# An antibody Fv against aspartyl/glutamyl-tRNA(Asn/Gln) amidotransferase subunit B

The starting design is an antibody Fv that straddles two helices and their connecting loop on aspartyl/glutamyl-tRNA(Asn/Gln) amidotransferase subunit B, from ecological metagenomes. All structures and outcomes here are a model's predictions, with nothing measured at the bench.

Target, possibly a single domain: MWSTGKDAEAIVKEKGMVQISDASEITGIIDKVIADNPQSVADFKAGKEKAIGFLVGQIMKQTKGRANPEMVNKLLRERL

Starting design: VH: EVQLVQSGAEVKKPGASVKVSCKASGYTFTWYILYWVRQAPGQGLEWIGEILSGDGDANFNEKFKSRATLTVDTSTSTAYLELSSLRSEDTAVYYCARFGEIDYWGQGTLVTVSS VL: DIQMTQSPSSLSASVGDRVTITCKASQNVFLYLAWFQQKPGKAPKGLIRSASTLQSGVPSRFSGSGSGTDFTLTISSLQPEDFATYYCQQDYSDVWTFGQGTKVEIK

Folding the sequences together gives this model.
């Protein structure tokens, strides 16, 4: 159902995602960050809770601060 | 409540450096990007750069890249802008800000550069 | 850098007037356009993001439109508290740039 990482990047550019509050708008960015940071994902799965903060930060960078970090944290935990 | 409280006004001579602080409260500091913007008297707004508070990774307007340093201290939830080799055209109010559904701005820090 | 040009640089208007401010980007910024309001001695206040999305707590008399290079801020019925300077800002490129501002003054 959801688009791939390319589709998510296109949606962000096209919509000018200044206020990202819809989970479907950032899912591709989240998936790309998970794929690009396997060590942080492994650390989180091994019980290092602080690793989630690094992943949240990467998504905040890619959304240029437009995503809600509490929503990002929730979505990350659901997908990991 | 989200608050950004900046350090007080500074008067500097050309060639000096200034370090402006921005203390954050009311939110998870390490999850957000803080932005630095300045405004010269009677002029518009100019973006300086941004820093991810959690890891200290910073991006800069190329105009400032050689003279600006952005840092954070996560133990005090404080961000810093240091601008070196000051010139008279650096006289401005310097703001820190957190943007999103609601924007939060510091109160501004006037830096005056005069010989 | 992407240059942002506002028109007019200033205007005089009365309470109740419809006010329109335009912003032109030197290249395509898609929907990456924000509007800010600033009163003398105060930090800017965000009004609109993504060209047309009203930020939280901003009165509904403010609206934005446009895409690409041509953007408009409209105040449908000017109120006394709306006399301020308004800035557009693009956040498409890695280097953010602001328009020069439009001062809205009482007539």
């Amino acid at each position: 159902m959801w688009s791939t990482g390319k589709d998510a990047e296109a949606i962000v550019k096209e919509k000018g995602m200044v206020q990202i509050s819809d989970a479907s708008e950032i899912t591709g960015i989240i998936d790309k960050v998970i794929a690009d940071n396997p060590q942080s994902v492994a650390d989180f799965k091994a019980g290092k809770e602080k690793a989630i903060g690094f992943l949240v930060g990467q998504i905040m960078k890619q959304t240029k601060g437009r995503a809600n970090p509490e929503m990002v944290n929730k979505l990350l935990r659901e997908r990991l | 409540e989200v608050q950004l409280v900046q350090s007080g006004a500074e008067v500097k001579k050309p060639g000096a450096s200034v370090k402006v602080s921005c203390k954050a409260s009311g939110y998870t500091f390490t999850w957000y990007i803080l932005y630095w913007v300045r405004q010269a008297p009677g002029q518009g707004l100019e973006w300086i750069g941004e820093i991810l508070s959690g890891d200290g990774d910073a991006n800069f307007n190329e105009k400032f890249k050689s003279r600006a340093t952005l840092t954070v201290d996560t133990s005090t939830s404080t961000a810093y802008l240091e601008l070196s080799s000051l010139r008279s055209e650096d006289t401005a109010v310097y703001y820190c800000a957190r943007f999103g559904e609601i924007d939060y701005w510091g109160q501004g820090t006037l830096v005056t550069v005069s010989s | 850098d992407i240059q942002m040009t506002q028109s007019p640089s200033s205007l005089s208007a009365s309470v109740g007037d419809r006010v329109t401010i335009t912003c032109k980007a030197s290249q395509n910024v898609f929907l990456y356009l924000a509007w800010f309001q600033q009163k003398p001695g105060k930090a800017p206040k965000g009004l609109i993001r993504s060209a047309s999305t009203l930020q939280s707590g901003v009165p509904s008399r403010f609206s934005g439109s446009g895409s690409g290079t041509d953007f408009t801020l409209t105040i449908s019925s000017l109120q006394p508290e709306d006399f301020a300077t308004y800035y557009c800002q693009q956040d498409y490129s890695d280097v953010w740039t602001f328009g020069q501002g439009t001062k809205v003054e009482i007539k």

H: and L: mark the binder's heavy and light chains, each numbered sequentially; target residues have no prefix. H:Trp31 lies against Val56, Pro69, Glu70 and Asn73. H:Ile33 touches Met60, H:Leu52 covers Gly57 and Lys61, and H:Asp55 and H:Asp57 form salt bridges with that lysine. The light chain meets Arg66 in the loop and the stretch from Val12 to Val18. Each mutant is built on and compared with the reference, the best design so far.

## The light-chain loops and the heavy-chain centre

Q: What does L:Phe30→Leu + L:Asp91→Glu + L:Trp96→Tyr do?

A: Predicted binding is weaker. In the reference, L:Asp91 in CDR-L3 holds Arg66 through a salt bridge and a backbone hydrogen bond, while the other two residues contribute little contact. The mutant cannot be placed reliably, so the cause stays open.

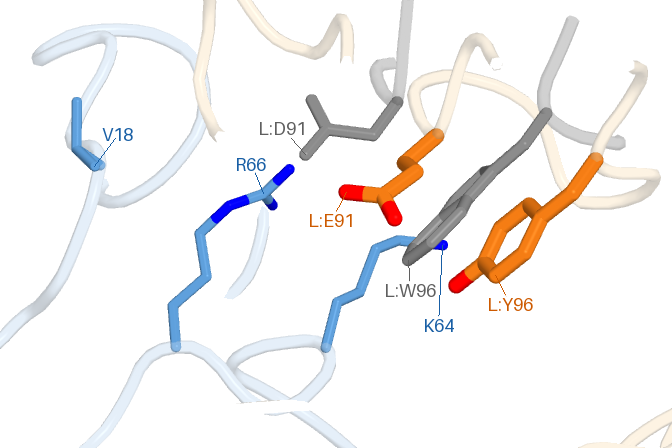
L:Asp91→Glu and L:Trp96→Tyr with Val18, Lys64 and Arg66, old side chains in gray, new in orange and target residues in blue. Here and below, any dashes link polar atoms that lie close in one sampled model; a bond that most other predictions lack is treated as absent in the text.

Q: How does H:Ile33→Phe + H:Phe99→Tyr + H:Gly100→Asn fare?

A: It comes out far ahead in the prediction and becomes the reference. H:Phe33 in CDR-H1 reaches beyond Met60 to Lys61 and Gly65. In CDR-H3, H:Tyr99 grazes Gly65, and H:Asn100 hydrogen-bonds to the backbone of Gly65 and Ala67, where glycine only brushes Gln19. An amide suits exposed loop backbone, though the three substitutions share the credit.

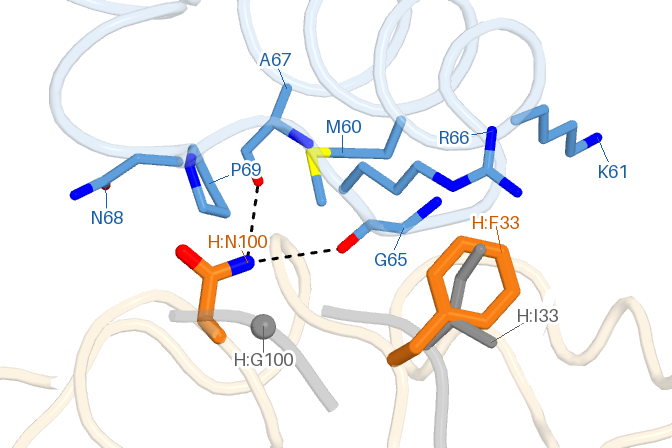
H:Ile33→Phe and H:Gly100→Asn with Met60, Lys61 and the stretch from Gly65 to Pro69.

Q: What follows from H:Asp55→Phe + L:Phe30→Glu + L:Asp91→Asn?

A: Predicted affinity is lower. The binder shifts, and H:Phe55 in CDR-H2 trades the Lys61 salt bridge for packing against Phe54, Gly57 and Gln58. L:Glu30 loses the former ring's contact with Glu14, while L:Asn91 still bonds to Arg66 through its backbone. The new packing may not repay the lost charge pair.

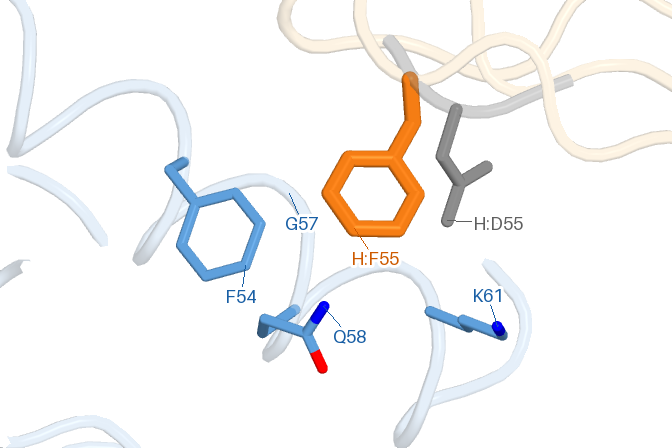
H:Asp55→Phe with Phe54, Gly57, Gln58 and Lys61.

Q: And H:Trp31→Arg + H:Tyr99→Gln + L:Arg49→Asn?

A: This mutant is far less likely to bind, by the model, which finds no dependable placement. Framework residue L:Arg49 has no stable contact in the reference and H:Tyr99 only a marginal one. Putting a charge where H:Trp31 covers Val56 and Pro69 is therefore a plausible cause.

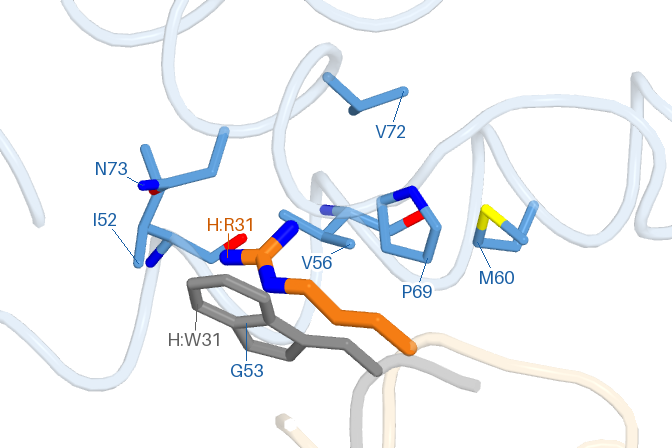
H:Trp31→Arg laid onto the reference pose, with Gly53, Val56, Met60, Pro69 and Asn73.

## CDR-H2 and the Lys61 helix

Q: Where does H:Leu52→Phe + L:Leu31→Ser + L:Thr53→Ser land?

A: Predicted binding is stronger, and all three substitutions are carried forward. H:Phe52 keeps Gly57 and Lys61 and adds Met60, which H:Phe33 gives up as it gains Lys64. H:Trp31 acquires a hydrogen bond to the Gly53 backbone. Neither serine makes lasting contact, and the packing of L:Leu31 against Gln19 is gone.

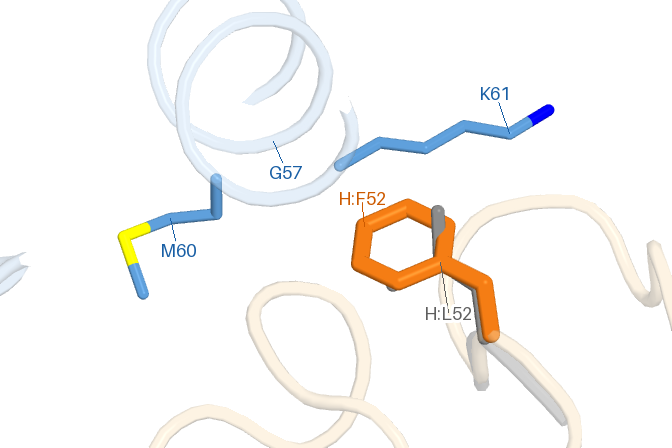
H:Leu52→Phe with Gly57, Met60 and Lys61, the old binder laid onto the new pose.

Q: What happens with H:Phe52→Leu alone?

A: The reversal is computed to be strongly unfavorable. Leucine misses Met60, H:Trp31 loses its Gly53 bond, and H:Asp55 no longer packs against Lys61. Since both serines stay, this isolates the ring's value. Gly57 has no side chain and probably leaves a flat patch that a ring covers better than a branched group.

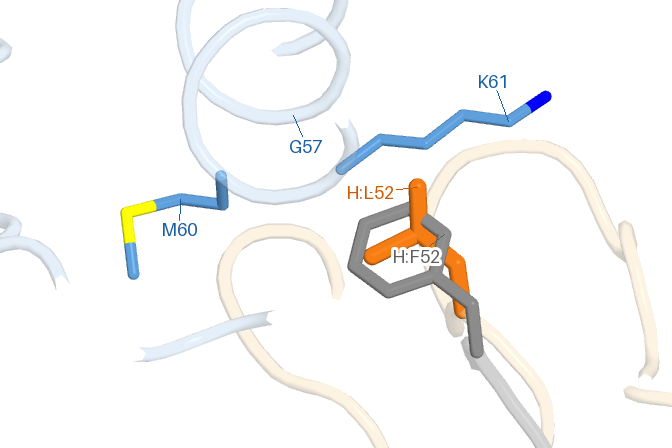
H:Phe52→Leu with Gly57, Met60 and Lys61.

Q: What about H:Asp55→Phe + L:Ser31→Arg + L:Tyr92→Met?

A: Predicted affinity is much lower, and the pose is uncertain. The mutant removes an acid that pairs with Lys61, whereas L:Ser31 has no regular partner and L:Tyr92 only skims Arg66. The lost salt bridge is a suspect, but the light-chain changes may contribute.

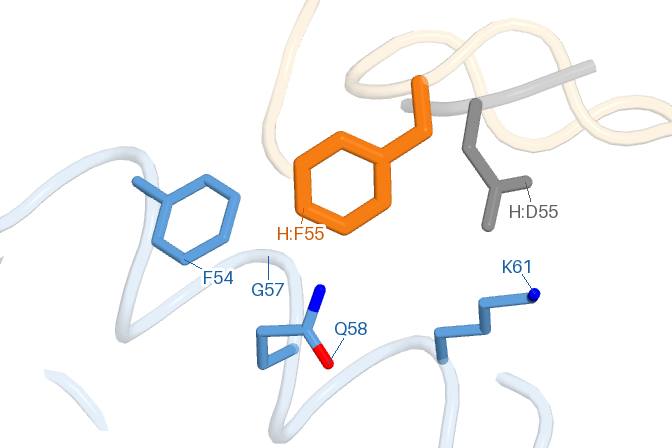
H:Asp55→Phe beside Phe54, Gly57, Gln58 and Lys61.

Q: How does H:Phe33→Ile + H:Phe52→Leu + H:Asn100→Gly compare?

A: It falls far behind in the prediction, without a trustworthy pose. Restoring these starting residues removes two rings from around Lys61 and the amide that holds Gly65 and Ala67, presumably loosening the grip on helix and loop together.

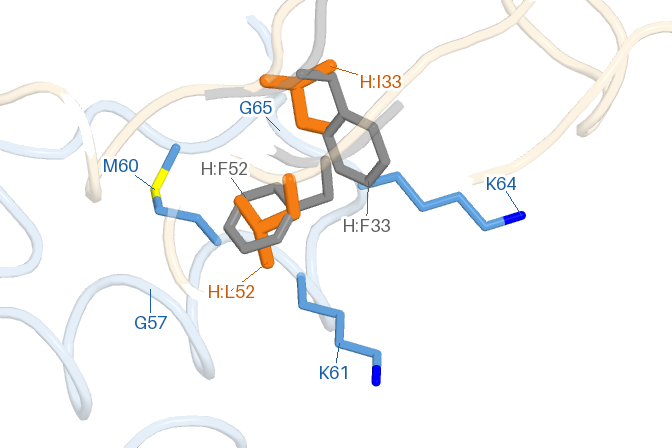
H:Phe52→Leu and H:Phe33→Ile with Gly57, Met60, Lys61, Lys64 and Gly65.

## CDR-H3 and the Gly65 loop

Q: What does H:Ile102→Asp change?

A: The model rates it more likely to bind, making it the reference. Neither side chain at this CDR-H3 position touches the target consistently, so the contacts do not explain the gain.

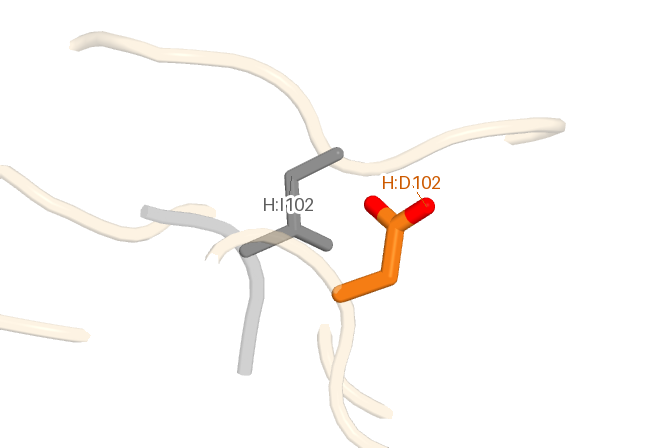
H:Ile102→Asp, with no target residue near enough to draw.

Q: What comes of H:Phe52→Leu + H:Tyr99→Phe + L:Trp96→Phe?

A: Predicted binding is much weaker. H:Leu52 again misses Met60, and H:Trp31 lets go of Gly53. H:Tyr99 rests against Gly65 and Arg66 in this reference, but without its hydroxyl it merely brushes Gly65. The light-chain position makes no firm contact either way. The leucine, costly on its own, may explain much of the drop.

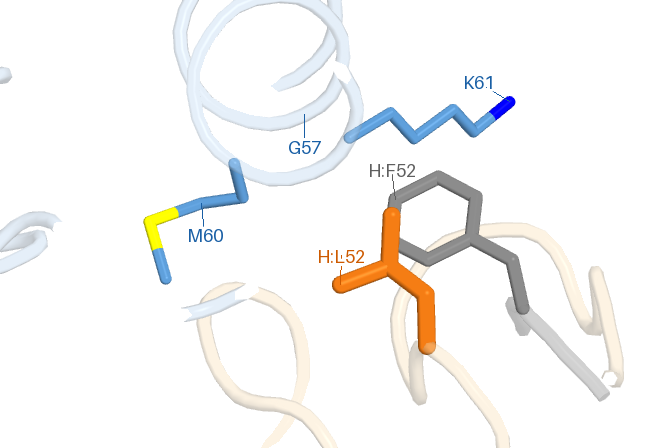
H:Phe52→Leu beside Gly57, Met60 and Lys61.

Q: How does the model treat H:Asn100→Asp?

A: It is computed to be highly unfavorable. The hydrogen bonds to the Gly65 and Ala67 backbone disappear and the binder shifts, leaving aspartate in glancing contact with Met17, Gln19 and Gly65. Aspartate matches asparagine in size but is charged and cannot donate a hydrogen bond, which suggests that this loop needs a donor.

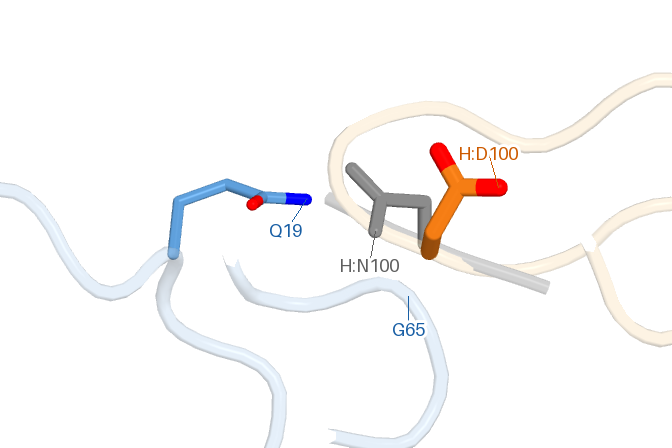
H:Asn100→Asp with Gln19 and Gly65, the old binder laid onto the new pose.

## CDR-H1, CDR-H2 and the light chain around Arg66

Q: What is the effect of H:Phe33→Ile + H:Phe52→Leu + L:Val95→Pro?

A: Predicted affinity drops sharply. H:Ile33 keeps Lys64 and Gly65 but loses Lys61, H:Leu52 retains only Lys61, and H:Trp31 leaves Gly53. L:Pro95, like the valine, has no stable partner. The smaller heavy-chain side chains seem to leave the helix poorly covered.

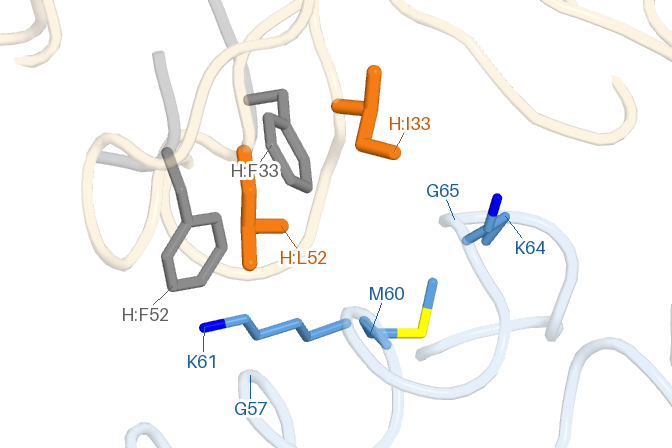
H:Phe33→Ile and H:Phe52→Leu with Gly57, Met60, Lys61, Lys64 and Gly65.

Q: And H:Tyr32→Leu + H:Phe33→Trp + L:Asp91→Glu?

A: The prediction puts it far behind. H:Leu32 loses the tyrosine's packing against Pro69. H:Trp33 gains a hydrogen bond to the Lys61 backbone but gives up Gly65, and H:Phe52 loses Met60. L:Glu91 preserves the bond to Arg66. Disturbed heavy-chain packing may outweigh the new bond, though no substitution is isolated.

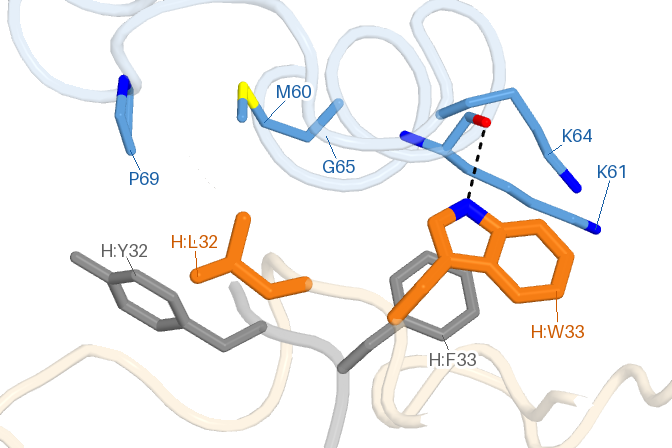
H:Phe33→Trp and H:Tyr32→Leu with Met60, Lys61, Lys64, Gly65 and Pro69.

Q: How does H:Phe52→Leu + H:Ala58→Thr + L:Leu33→Val turn out?

A: By the model, binding is much less likely. The latter two positions have no persistent target contact before or after. H:Leu52 loses Gly57 and Met60, and H:Trp31 again parts from Gly53, so the missing ring is the likeliest explanation.

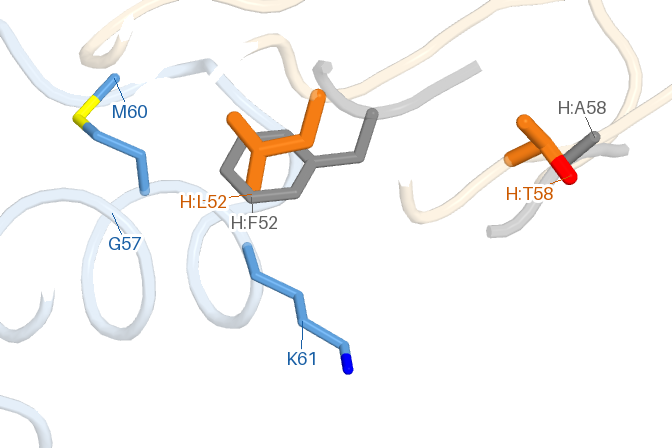
H:Phe52→Leu and H:Ala58→Thr with Gly57, Met60 and Lys61.

Q: What does L:Tyr32→Phe do?

A: Predicted binding is weaker. Either ring at this CDR-L1 position lies against Arg66. The hydroxyl appears to matter, but the contacts do not show why.

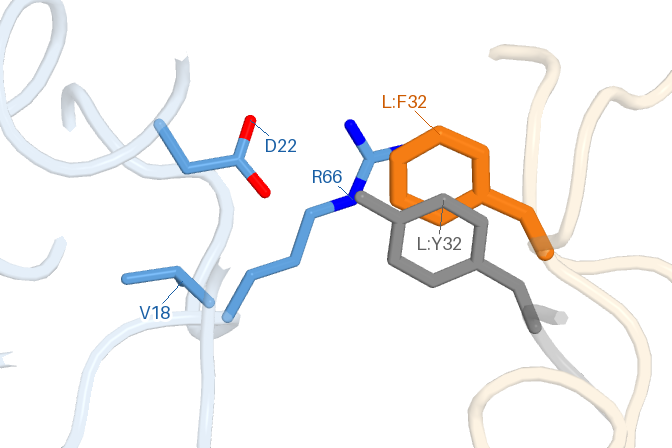
L:Tyr32→Phe with Val18, Asp22 and Arg66.

Q: Where does H:Trp31→Met stand?

A: It comes out behind in the prediction. Methionine still covers Gly53, Val56 and Pro69, but the hydrogen bond to the Gly53 backbone is lost. Tryptophan probably suits this spot because it combines a broad nonpolar face with an NH donor.

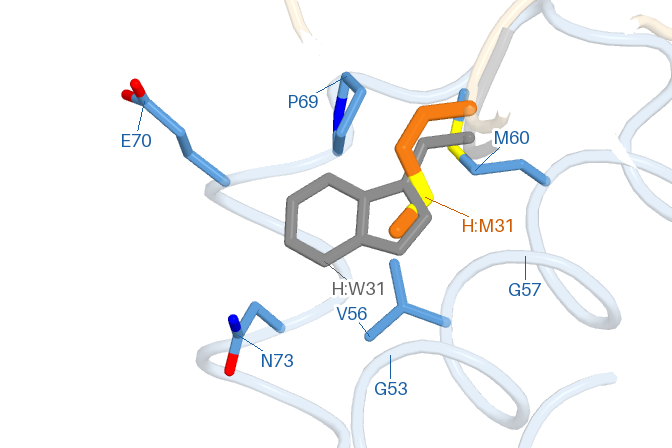
H:Trp31→Met with Gly53, Val56, Met60, Pro69 and Asn73.

Q: What happens with H:Asp55→Arg?

A: Predicted affinity is far lower, and no reliable pose emerges. The reference aspartate both packs against Lys61 and pairs with its charge. Arginine cannot form that salt bridge and probably repels the lysine, which fits the losses in both mutants carrying phenylalanine here.

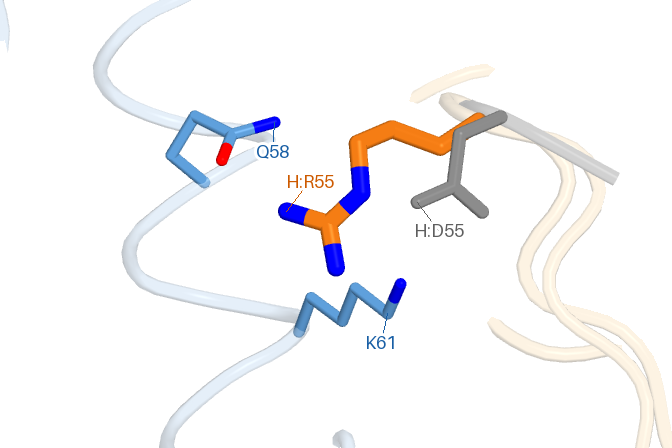
H:Asp55→Arg laid onto the reference pose, with Gln58 and Lys61.

## The whole interface

The best design carries H:Ile33→Phe + H:Leu52→Phe + H:Phe99→Tyr + H:Gly100→Asn + H:Ile102→Asp + L:Leu31→Ser + L:Thr53→Ser. Its predicted binding is far stronger than the starting design's, and its interface is confidently modelled.

Final design: VH: EVQLVQSGAEVKKPGASVKVSCKASGYTFTWYFLYWVRQAPGQGLEWIGEIFSGDGDANFNEKFKSRATLTVDTSTSTAYLELSSLRSEDTAVYYCARYNEDDYWGQGTLVTVSS VL: DIQMTQSPSSLSASVGDRVTITCKASQNVFSYLAWFQQKPGKAPKGLIRSASSLQSGVPSRFSGSGSGTDFTLTISSLQPEDFATYYCQQDYSDVWTFGQGTKVEIK

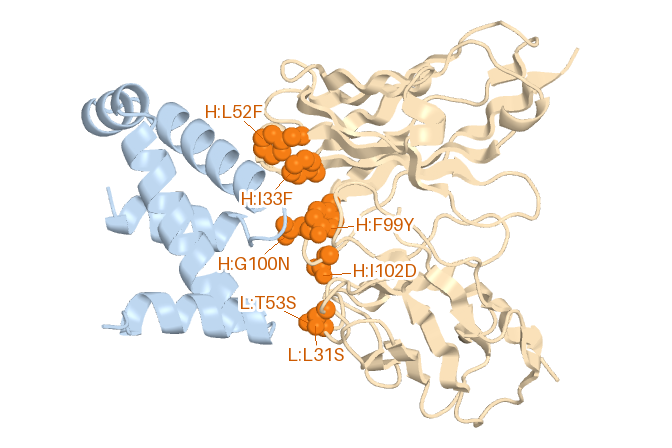
The final complex, with the target pale blue, the binder pale orange and side chains that differ from the start as orange spheres.

Over the target's helices, the predictions favor aromatic rings: H:Trp31 at Gly53, Val56 and Pro69, H:Tyr32 at Pro69, H:Phe52 across Gly57, Met60 and Lys61, and H:Phe33 where the helix meets the loop. Of these, H:Phe52 and H:Trp31 have the support of single substitutions. The predictions also favor acids beside the lysines, with H:Asp55 and H:Asp57 at Lys61 and L:Asp94 at Lys64, though only H:Asp55 is tested.

At the loop, they favor the neutral amide of H:Asn100 against the backbone, while H:Tyr99 and L:Tyr32 lie on Arg66 and the backbones of L:Asp91 and L:Tyr92 bond to it. H:Asp102 is preferred to isoleucine without any evident contact.

The clearest things to avoid, by the model, are leucine in place of H:Phe52, aspartate in place of H:Asn100 and arginine in place of H:Asp55. Replacing H:Trp31 with methionine or removing the L:Tyr32 hydroxyl carries a smaller predicted cost.